Q: The target is DNA helicase II from an unclassified Thioalkalivibrio, possibly just one domain of it: MSPVGGIQPYLVDYAWGREHEYRAFMVRKMVNGDFHQKCFWIQDHGERGAWIAACKHLAVIEGIDPEPLIDRYPGEAIWEKARALRRHNRGERVPKDGLEGTPYEDYC

The starting minibinder is: SMERHLRDVREFFMEPNRRTRGGLSQRDLDELARDQLRFFERQLRANGFSPSEIRRIVRELRNFLRELIREIRRLQEEYRRRQ

Computed backbone of the complex, before any changes:
């Protein structure tokens, strides 16, 4: 799903008609026994800005250079896969290509 | 530390509830909890925790999440009553 281990797309939508979709890049990873989890919301940072912020945060946690991570920006297509994964997790049938590149691609 | 971890988890649940203005359903909250527990269990395994340690820690997190969801649902009810 995500091109950088430790960063994943995250989305929340309202139950009422799904008219509002809140998207974030979420850093979540255990490093040296410490669990780290923080969302960088697109509403706060812009889509590219949220990716940059997430990469910088993860880079601090791991003690590495953020620039190679930032360069792996996934683009808009990642959100279609995130929506497909969310529907799969809710028990809905999802076309096989909707789960491509996820841990669940064999469940179609 | 466990204290920081639980603070991060609390914020992970509270932030989307604030952004949706209490629009997260019980199903949404349960889904977040299942995802959190599954992810955390995978991380514990990847970091060499024993099965018994994993069971204990995951149980503690599950209990924490159950109480957190109850708190969020109470806050959602209070918000709706004031509307």

A: Every structure and binding outcome discussed here is a computational prediction, not a measurement.

Q: Does the binder mutant with Arg19Asn in helix 1 and Phe39Ala in helix 2 gain or lose predicted affinity against the starting baseline?

A: It loses a great deal. In the baseline, Arg19 lies against the target's Tyr22 and Trp41 and forms a salt bridge with its Asp44, while Phe39 rests on the target's Arg28 and Phe35. The shorter side chains probably give up much of this, but the mutant has no reliable pose, and neither mutation can be blamed alone.

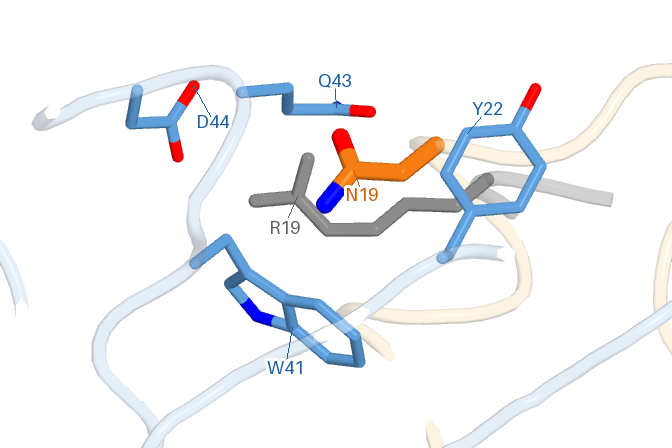
Arg19Asn, with the old side chain gray, the new one orange, and target Tyr22, Trp41, Gln43 and Asp44 blue. The close-ups each come from a single predicted structure, whose polar contacts are dashed; some don't hold up in repeat predictions, and the text doesn't count them.

Q: Ser1Asp at the N-terminus, Asp8His in helix 1, and Phe39Asp: gain, loss, or wash?

A: A large predicted loss. Ser1 normally makes a backbone hydrogen bond to target Asp34, and Asp8 only grazes the target. The mutant's placement is uncertain, but an acid near Asp34 could be repelled, and aspartate is a poor substitute for a ring against target Phe35.

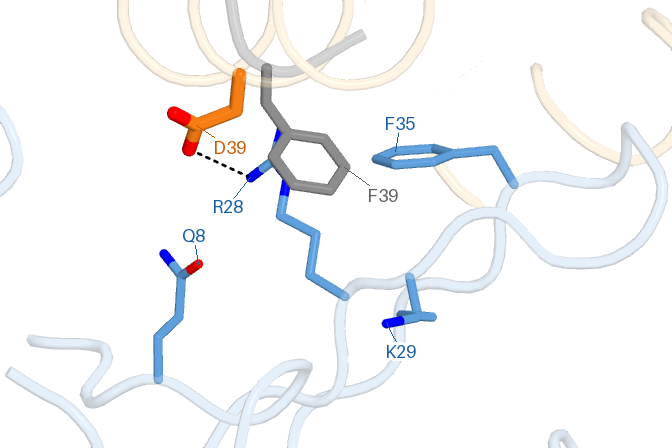
Phe39Asp beside target Arg28 and Phe35.

Q: Up, down, or flat: predicted binding after Phe12Tyr in helix 1, with Phe39Ser?

A: Flat, so the baseline stays. Tyr12 keeps the old ring's contacts with target Tyr10, Met26 and Gln37, loses Cys39, and adds a hydrogen bond to Arg28. Ser39 touches target Arg28 but no longer Phe35. Elsewhere, binder Asp8 engages target Gln37, and binder Asp28 loses its salt bridge to target Arg86. The gains and losses may cancel.

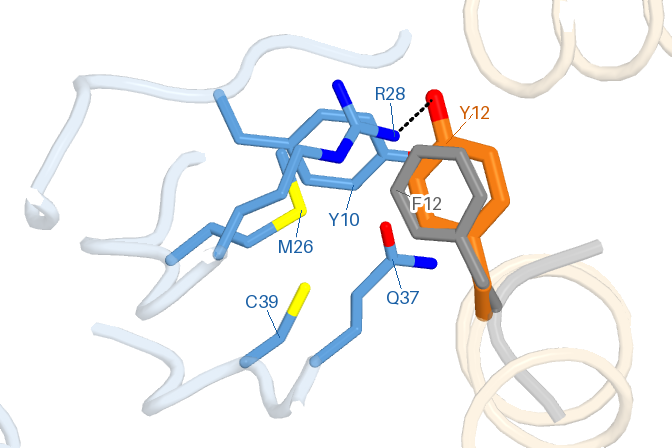
Phe12Tyr among target Tyr10, Met26, Arg28, Gln37 and Cys39.

Q: How does Arg4Ile in helix 1, with Gly23Tyr in the following loop and Asn47Trp in helix 2, compare with the baseline?

A: Its predicted affinity falls short. Isoleucine cannot reproduce Arg4's salt bridge to target Asp34 or its hydrogen bond to the backbone of target Phe35. Bulky rings also replace Gly23, which skims target Tyr14, and Asn47, which meets target Met30. Without a dependable pose, the cause stays open.

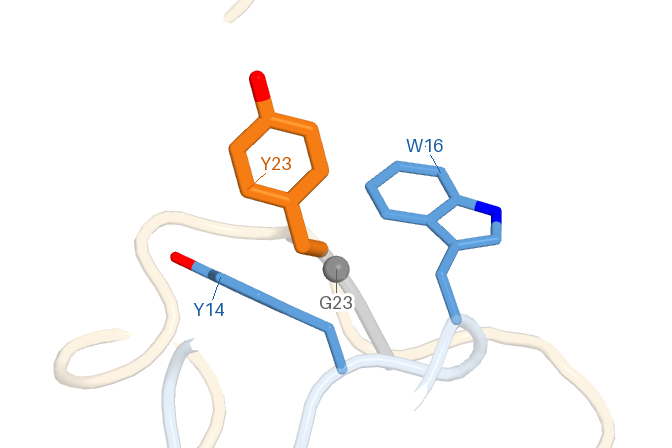
Gly23Tyr near target Tyr14 and Trp16.

Q: Is weaker binding expected from Phe12Tyr combined with Arg38Asn and Gln43Ala, both in helix 2?

A: No, comparable binding is expected. Tyr12 again sits on target Tyr10, Met26 and Gln37, and Asn38 gives up only marginal contacts. Ala43 still touches target Met30 but lacks glutamine's hydrogen bond to that residue's backbone, which suggests the bond is dispensable.

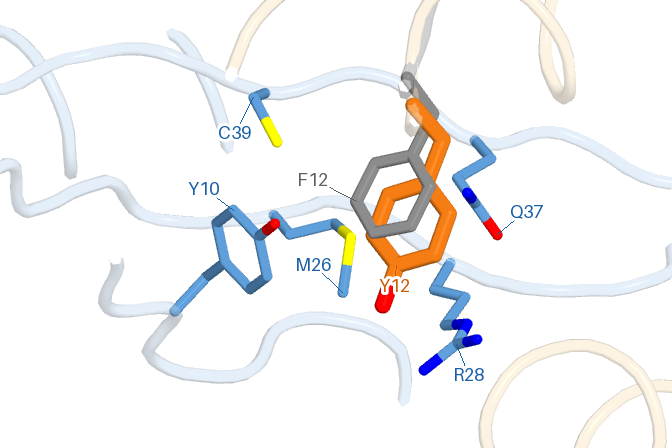
Phe12Tyr with target Tyr10, Met26 and Gln37 around it.

Q: Should Phe12His with Gln43Asn be considered a downgrade?

A: No, it is predicted to be a lateral move. His12 retains the packing against target Tyr10, Met26 and Gln37, and hydrogen bonds to the last of these. Asn43 trades the backbone bond for contact with target Phe35 alongside Met30. Binder position 12 seems to accept flat rings of differing polarity.

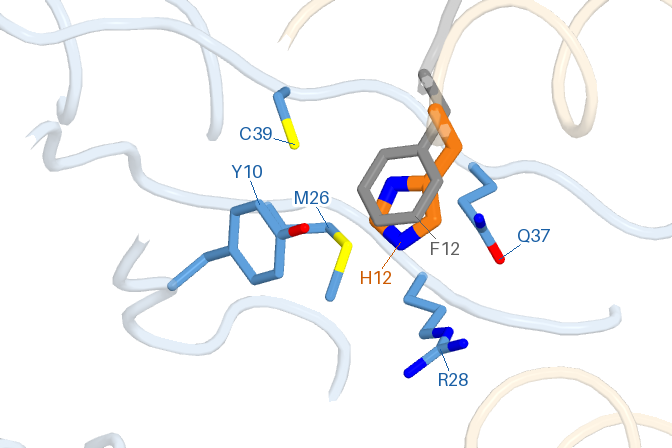
Phe12His facing target Tyr10, Met26 and Gln37.

Q: Is predicted affinity gained or lost with Arg4Asn and Glu15Phe in helix 1, plus Arg42Met in helix 2?

A: The prediction is a heavy loss. Baseline Glu15 lies against target Trp41 and hydrogen bonds to it, despite the nearby negative charge of target Asp44. Phenylalanine removes that repulsion but cannot make the bond, and Asn4 lacks the charge to pair with target Asp34. Arg42 has no lasting contact to lose. No trustworthy pose emerges to separate these effects.

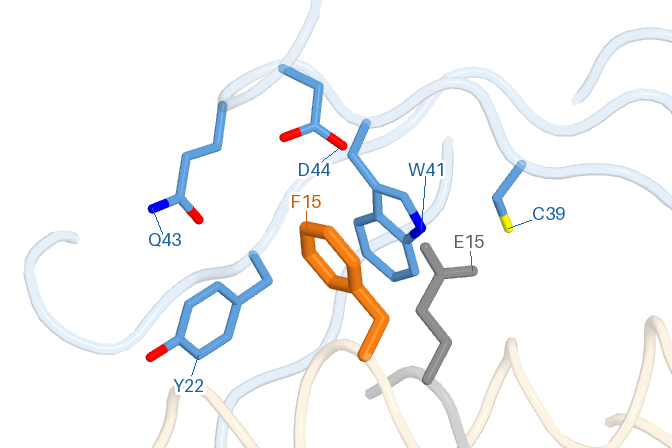
Glu15Phe near target Trp41 and Asp44.

Q: Glu15Phe, Arg19Trp and Gln43Tyr together: gain, loss, or wash?

A: A large loss, as modelled, with no settled binding mode. Aromatics replace both of the binder's charged residues at target Trp41, as well as the glutamine at target Met30. The patch around Trp41 may need polar partners as well as packing, or the rings may simply be too bulky.

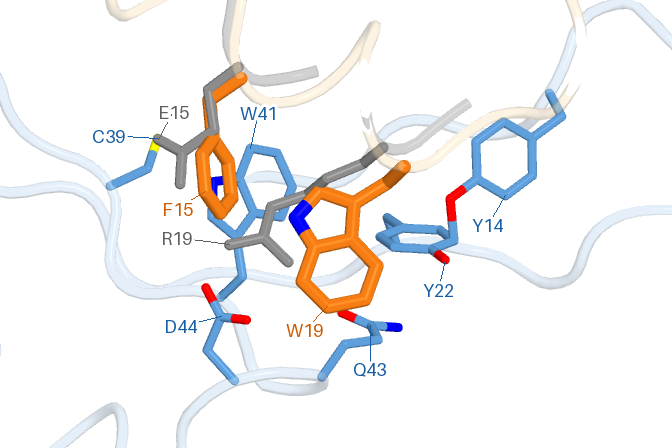
Arg19Trp and Glu15Phe beside target Tyr22, Trp41 and Asp44.

Q: Is predicted binding up, down, or flat after Ser1Arg, Glu15Met and, in helix 2, Leu32Gln?

A: Far down. Methionine cannot match Glu15's hydrogen bond to target Trp41, and glutamine puts a polar group where Leu32 meets target Tyr10. Ser1 bonds through its backbone, so that mutation is harder to read. These are only possible causes, since the mutant cannot be placed reliably.

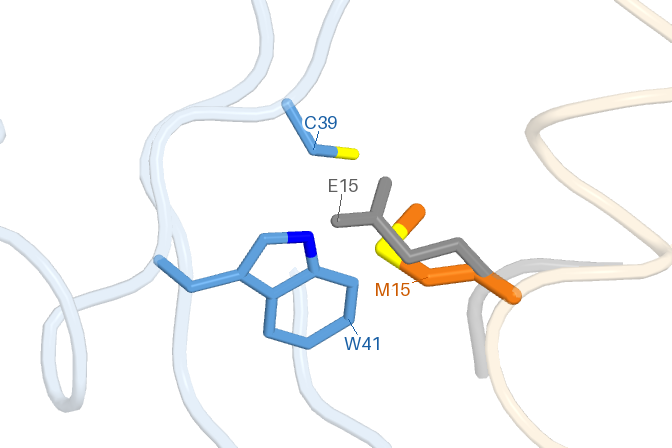
Glu15Met, overlaid on the baseline's pose, near target Cys39 and Trp41.

Q: How does Arg19His with Phe39Ser measure up to the baseline?

A: It falls far short in predicted affinity, and its pose is unresolved. Phe39Ser is tolerated alongside Phe12Tyr, so suspicion leans toward Arg19His, though it is not isolated. Histidine is shorter and mostly neutral, ill suited to lying across target Tyr22 and Trp41 while pairing with Asp44.

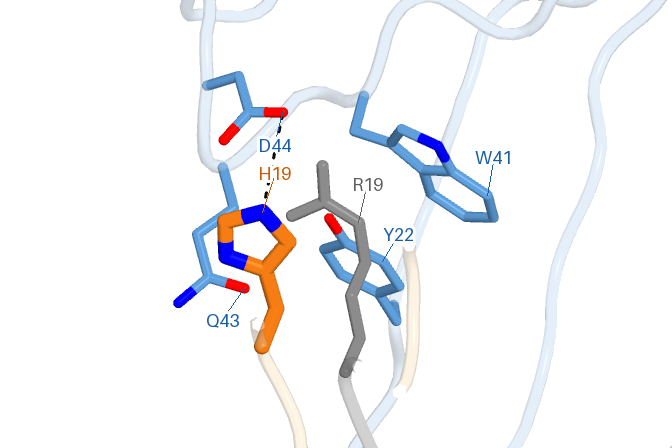
Arg19His facing target Tyr22, Trp41 and Asp44.

Q: Would weaker binding be expected with Arg19Glu, Leu32Met and Phe39Tyr?

A: Yes, much weaker binding is predicted. Leu32Met and Phe39Tyr are fairly conservative mutations, facing target Tyr10 and Phe35 respectively. Arg19Glu reverses the charge beside target Asp44, which makes it the likelier culprit, although there is no convincing pose to confirm that.

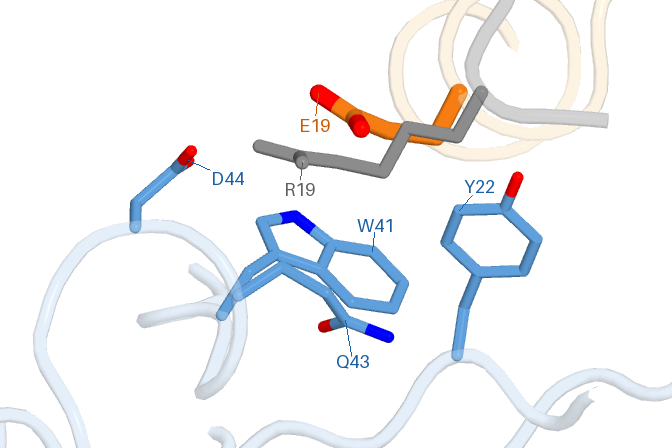
Arg19Glu with target Tyr22, Trp41 and Asp44.

Q: Does Arg4Glu, with Arg21Leu in the loop after helix 1, count as a downgrade?

A: Yes, a predicted downgrade. Arg21 only brushes target Tyr14, whereas Arg4 forms a salt bridge with target Asp34. Glutamate could turn that attraction into repulsion, but the mutant's own contacts are too uncertain to read.

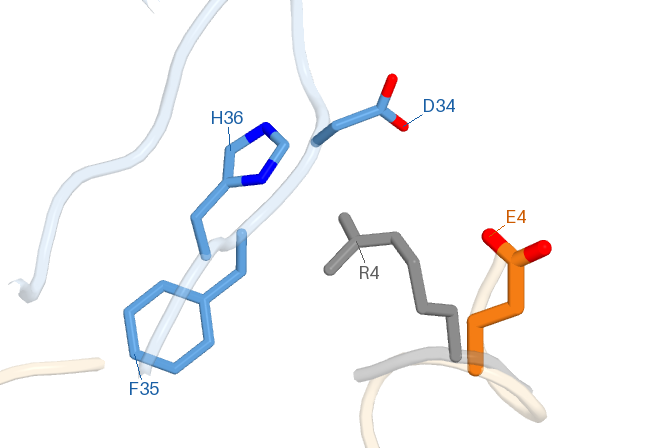
Arg4Glu next to target Asp34, Phe35 and His36.

Q: Do Gln36Asn, Arg38Asn and Phe39Ser, all in helix 2, raise or lower the modelled affinity?

A: They lower predicted affinity. Gln36 hydrogen bonds to target Arg28 and Gln37, but the shorter Asn36 reaches only Gln37. Ser39 loses target Phe35, Asn38 makes no stable contact, and binder Glu31 stops packing against target Arg90. Arg38Asn and Phe39Ser each appear in a mutant that matches the baseline, so the cost may come from Gln36Asn or from small losses adding up.

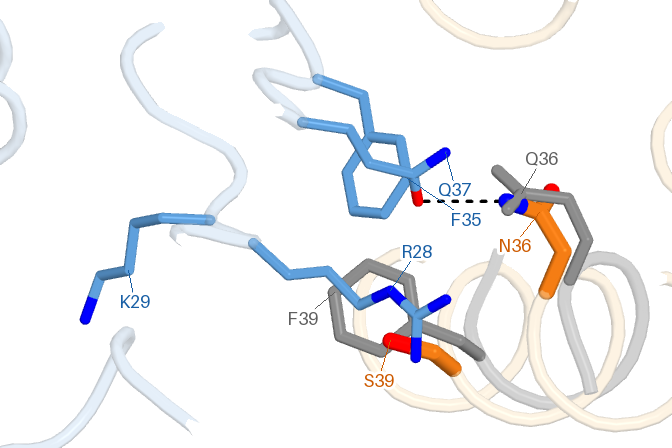
Phe39Ser and Gln36Asn near target Arg28, Phe35 and Gln37.

Q: Leu32Gly and Asp35Val in helix 2: gain, loss, or wash?

A: A large computed loss. Glycine removes the side chain that meets target Tyr10, and valine cannot keep Asp35's salt bridge to target Arg28. Neither residue favors a helix, so the binder's fold might suffer too. With no clear pose, these explanations cannot be told apart.

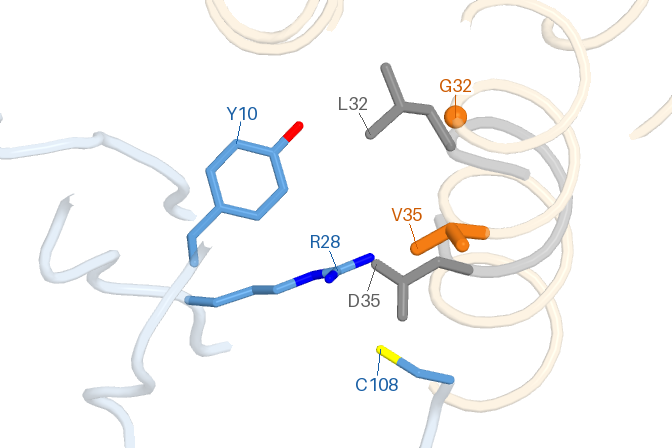
Asp35Val and Leu32Gly beside target Tyr10 and Arg28.

Q: Up, down, or flat after Arg4Gln, Glu15Pro and Arg21Gln?

A: Predicted binding is sharply down, and the binder's position is uncertain. The mutations remove the side chains that bond to target Asp34 and Trp41 and alter a faint contact with target Tyr14. Proline also lacks a backbone amide hydrogen and may distort helix 1.

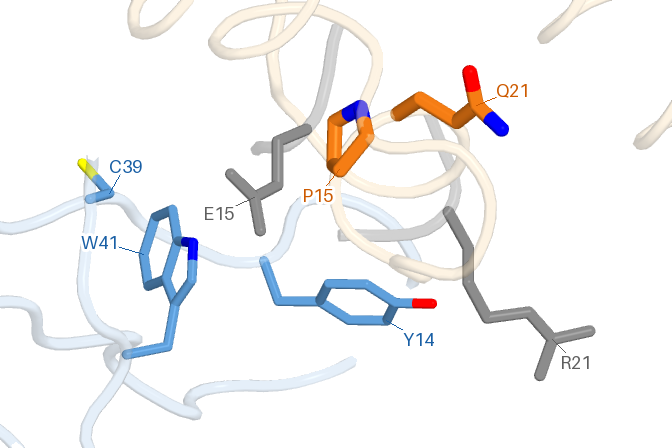
Glu15Pro and Arg21Gln with target Tyr14, Cys39 and Trp41.

Q: How does Arg4Thr, with Asp28Tyr and Phe39Tyr in helix 2, compare with the baseline?

A: It matches closely in predicted affinity and is not carried forward. Thr4 lets go of the target, so Arg4's salt bridge is apparently not essential. Tyr28 exchanges salt bridges with target Arg86 and Arg90 for packing against target Val12 and Arg86 and a hydrogen bond to the backbone of Leu11. Tyr39 keeps the ring contacts and bonds to the backbone of target Arg28, while binder Gln36 loses its bond to that residue. The new contacts plausibly offset the lost ones.

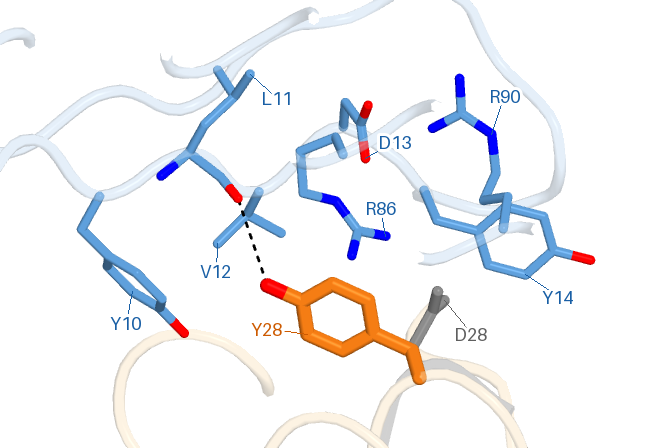
Asp28Tyr among target Leu11, Val12, Arg86 and Arg90.

Q: Is weaker binding predicted for Gly23Arg, Gln43Ala and, in helix 3, Glu60Arg?

A: No, better binding is expected, and this mutant becomes the baseline. Arg23 lies against target Tyr14, which glycine hardly reaches. Ala43 keeps contact with target Met30 without the backbone bond, and position 60 has no persistent target contact before or after. Binder Pro16 loses target Trp41, and binder Glu31 loses its salt bridge to target Arg86. The added loop packing is a plausible source of the gain, but no mutant isolates it.

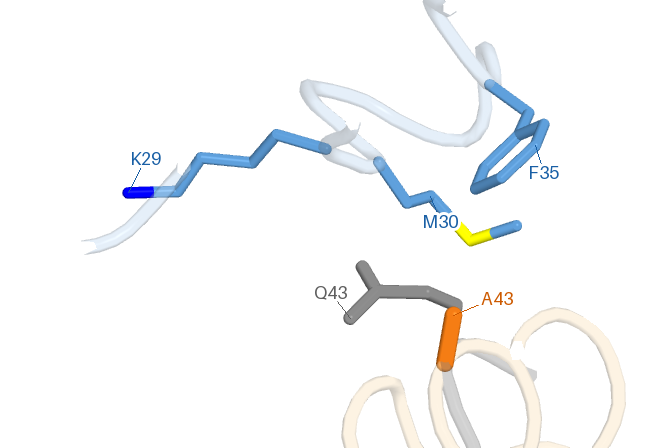
Gln43Ala near target Lys29, Met30 and Phe35.

Q: Is adding Pro16Ala in helix 1 and Leu32Met a downgrade from this new baseline?

A: No, it is a large predicted upgrade, and both mutations are kept. Ala16 touches target Val12 as proline does, while Met32 has less contact with target Tyr10 than leucine. Binder Asp8 gains a hydrogen bond to the backbone of target Gln37, and binder Phe12 shifts its packing from target Gln37 to Val12. Binder Arg4 loses its bond to target Phe35, and binder Asp28 its salt bridge to target Arg90. These exchanges do not readily explain so large a gain. Alanine may steady a helix that proline strains, though the two mutations are not separated.

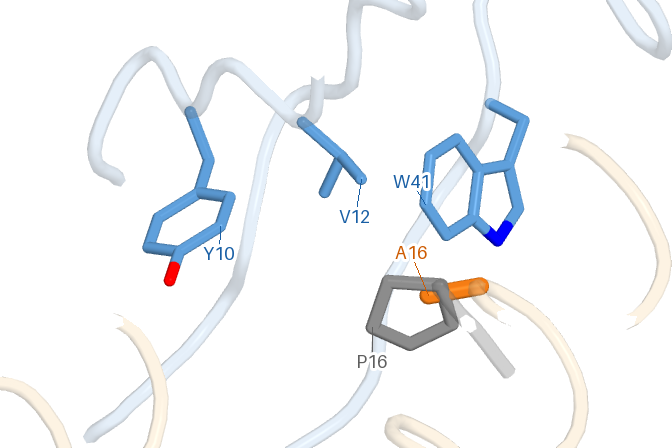
Pro16Ala beside target Tyr10, Val12 and Trp41.

Q: Which design comes out best overall?

A: The one carrying Pro16Ala, Gly23Arg, Leu32Met, Gln43Ala and Glu60Arg, which has a confidently modelled interface and is predicted to bind far better than the start: SMERHLRDVREFFMEANRRTRGRLSQRDLDEMARDQLRFFERALRANGFSPSEIRRIVRRLRNFLRELIREIRRLQEEYRRRQ

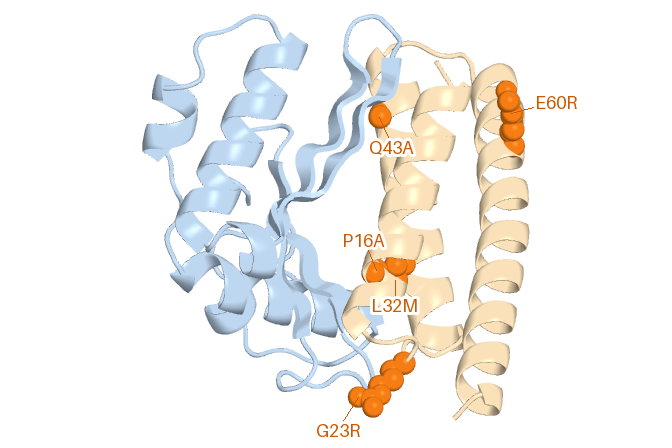
The final complex, with the target pale blue, the binder pale orange, and side chains that differ from the start as orange spheres.

Q: What does this target want from a binder?

A: The predictions favor packing across the target's strands, supported by complementary charges. In helix 1, that means a ring at 12 against target Tyr10 and Met26, glutamate at 15 by target Trp41, and arginine at 19 spanning target Tyr22, Trp41 and Asp44. Every mutant altering 15 or 19 fares far worse, though always with other mutations present.

In helix 2, the favored design pairs Glu31 with target Arg86 and Arg90, Asp35 with target Arg28, and Gln36 with target Gln37, while Phe39 and Phe40 cover target Phe35. Binder positions 4, 28, 39 and 43 can change in some combinations.

The predictions also favor alanine at 16 together with methionine at 32, and an arginine at 23 reaching target Tyr14, in company with binder Ala43 and Arg60. They disfavor combinations that put new acids beside target Asp34 or Asp44, strip several contacts from target Arg28, or introduce glycine or proline into the binding helices.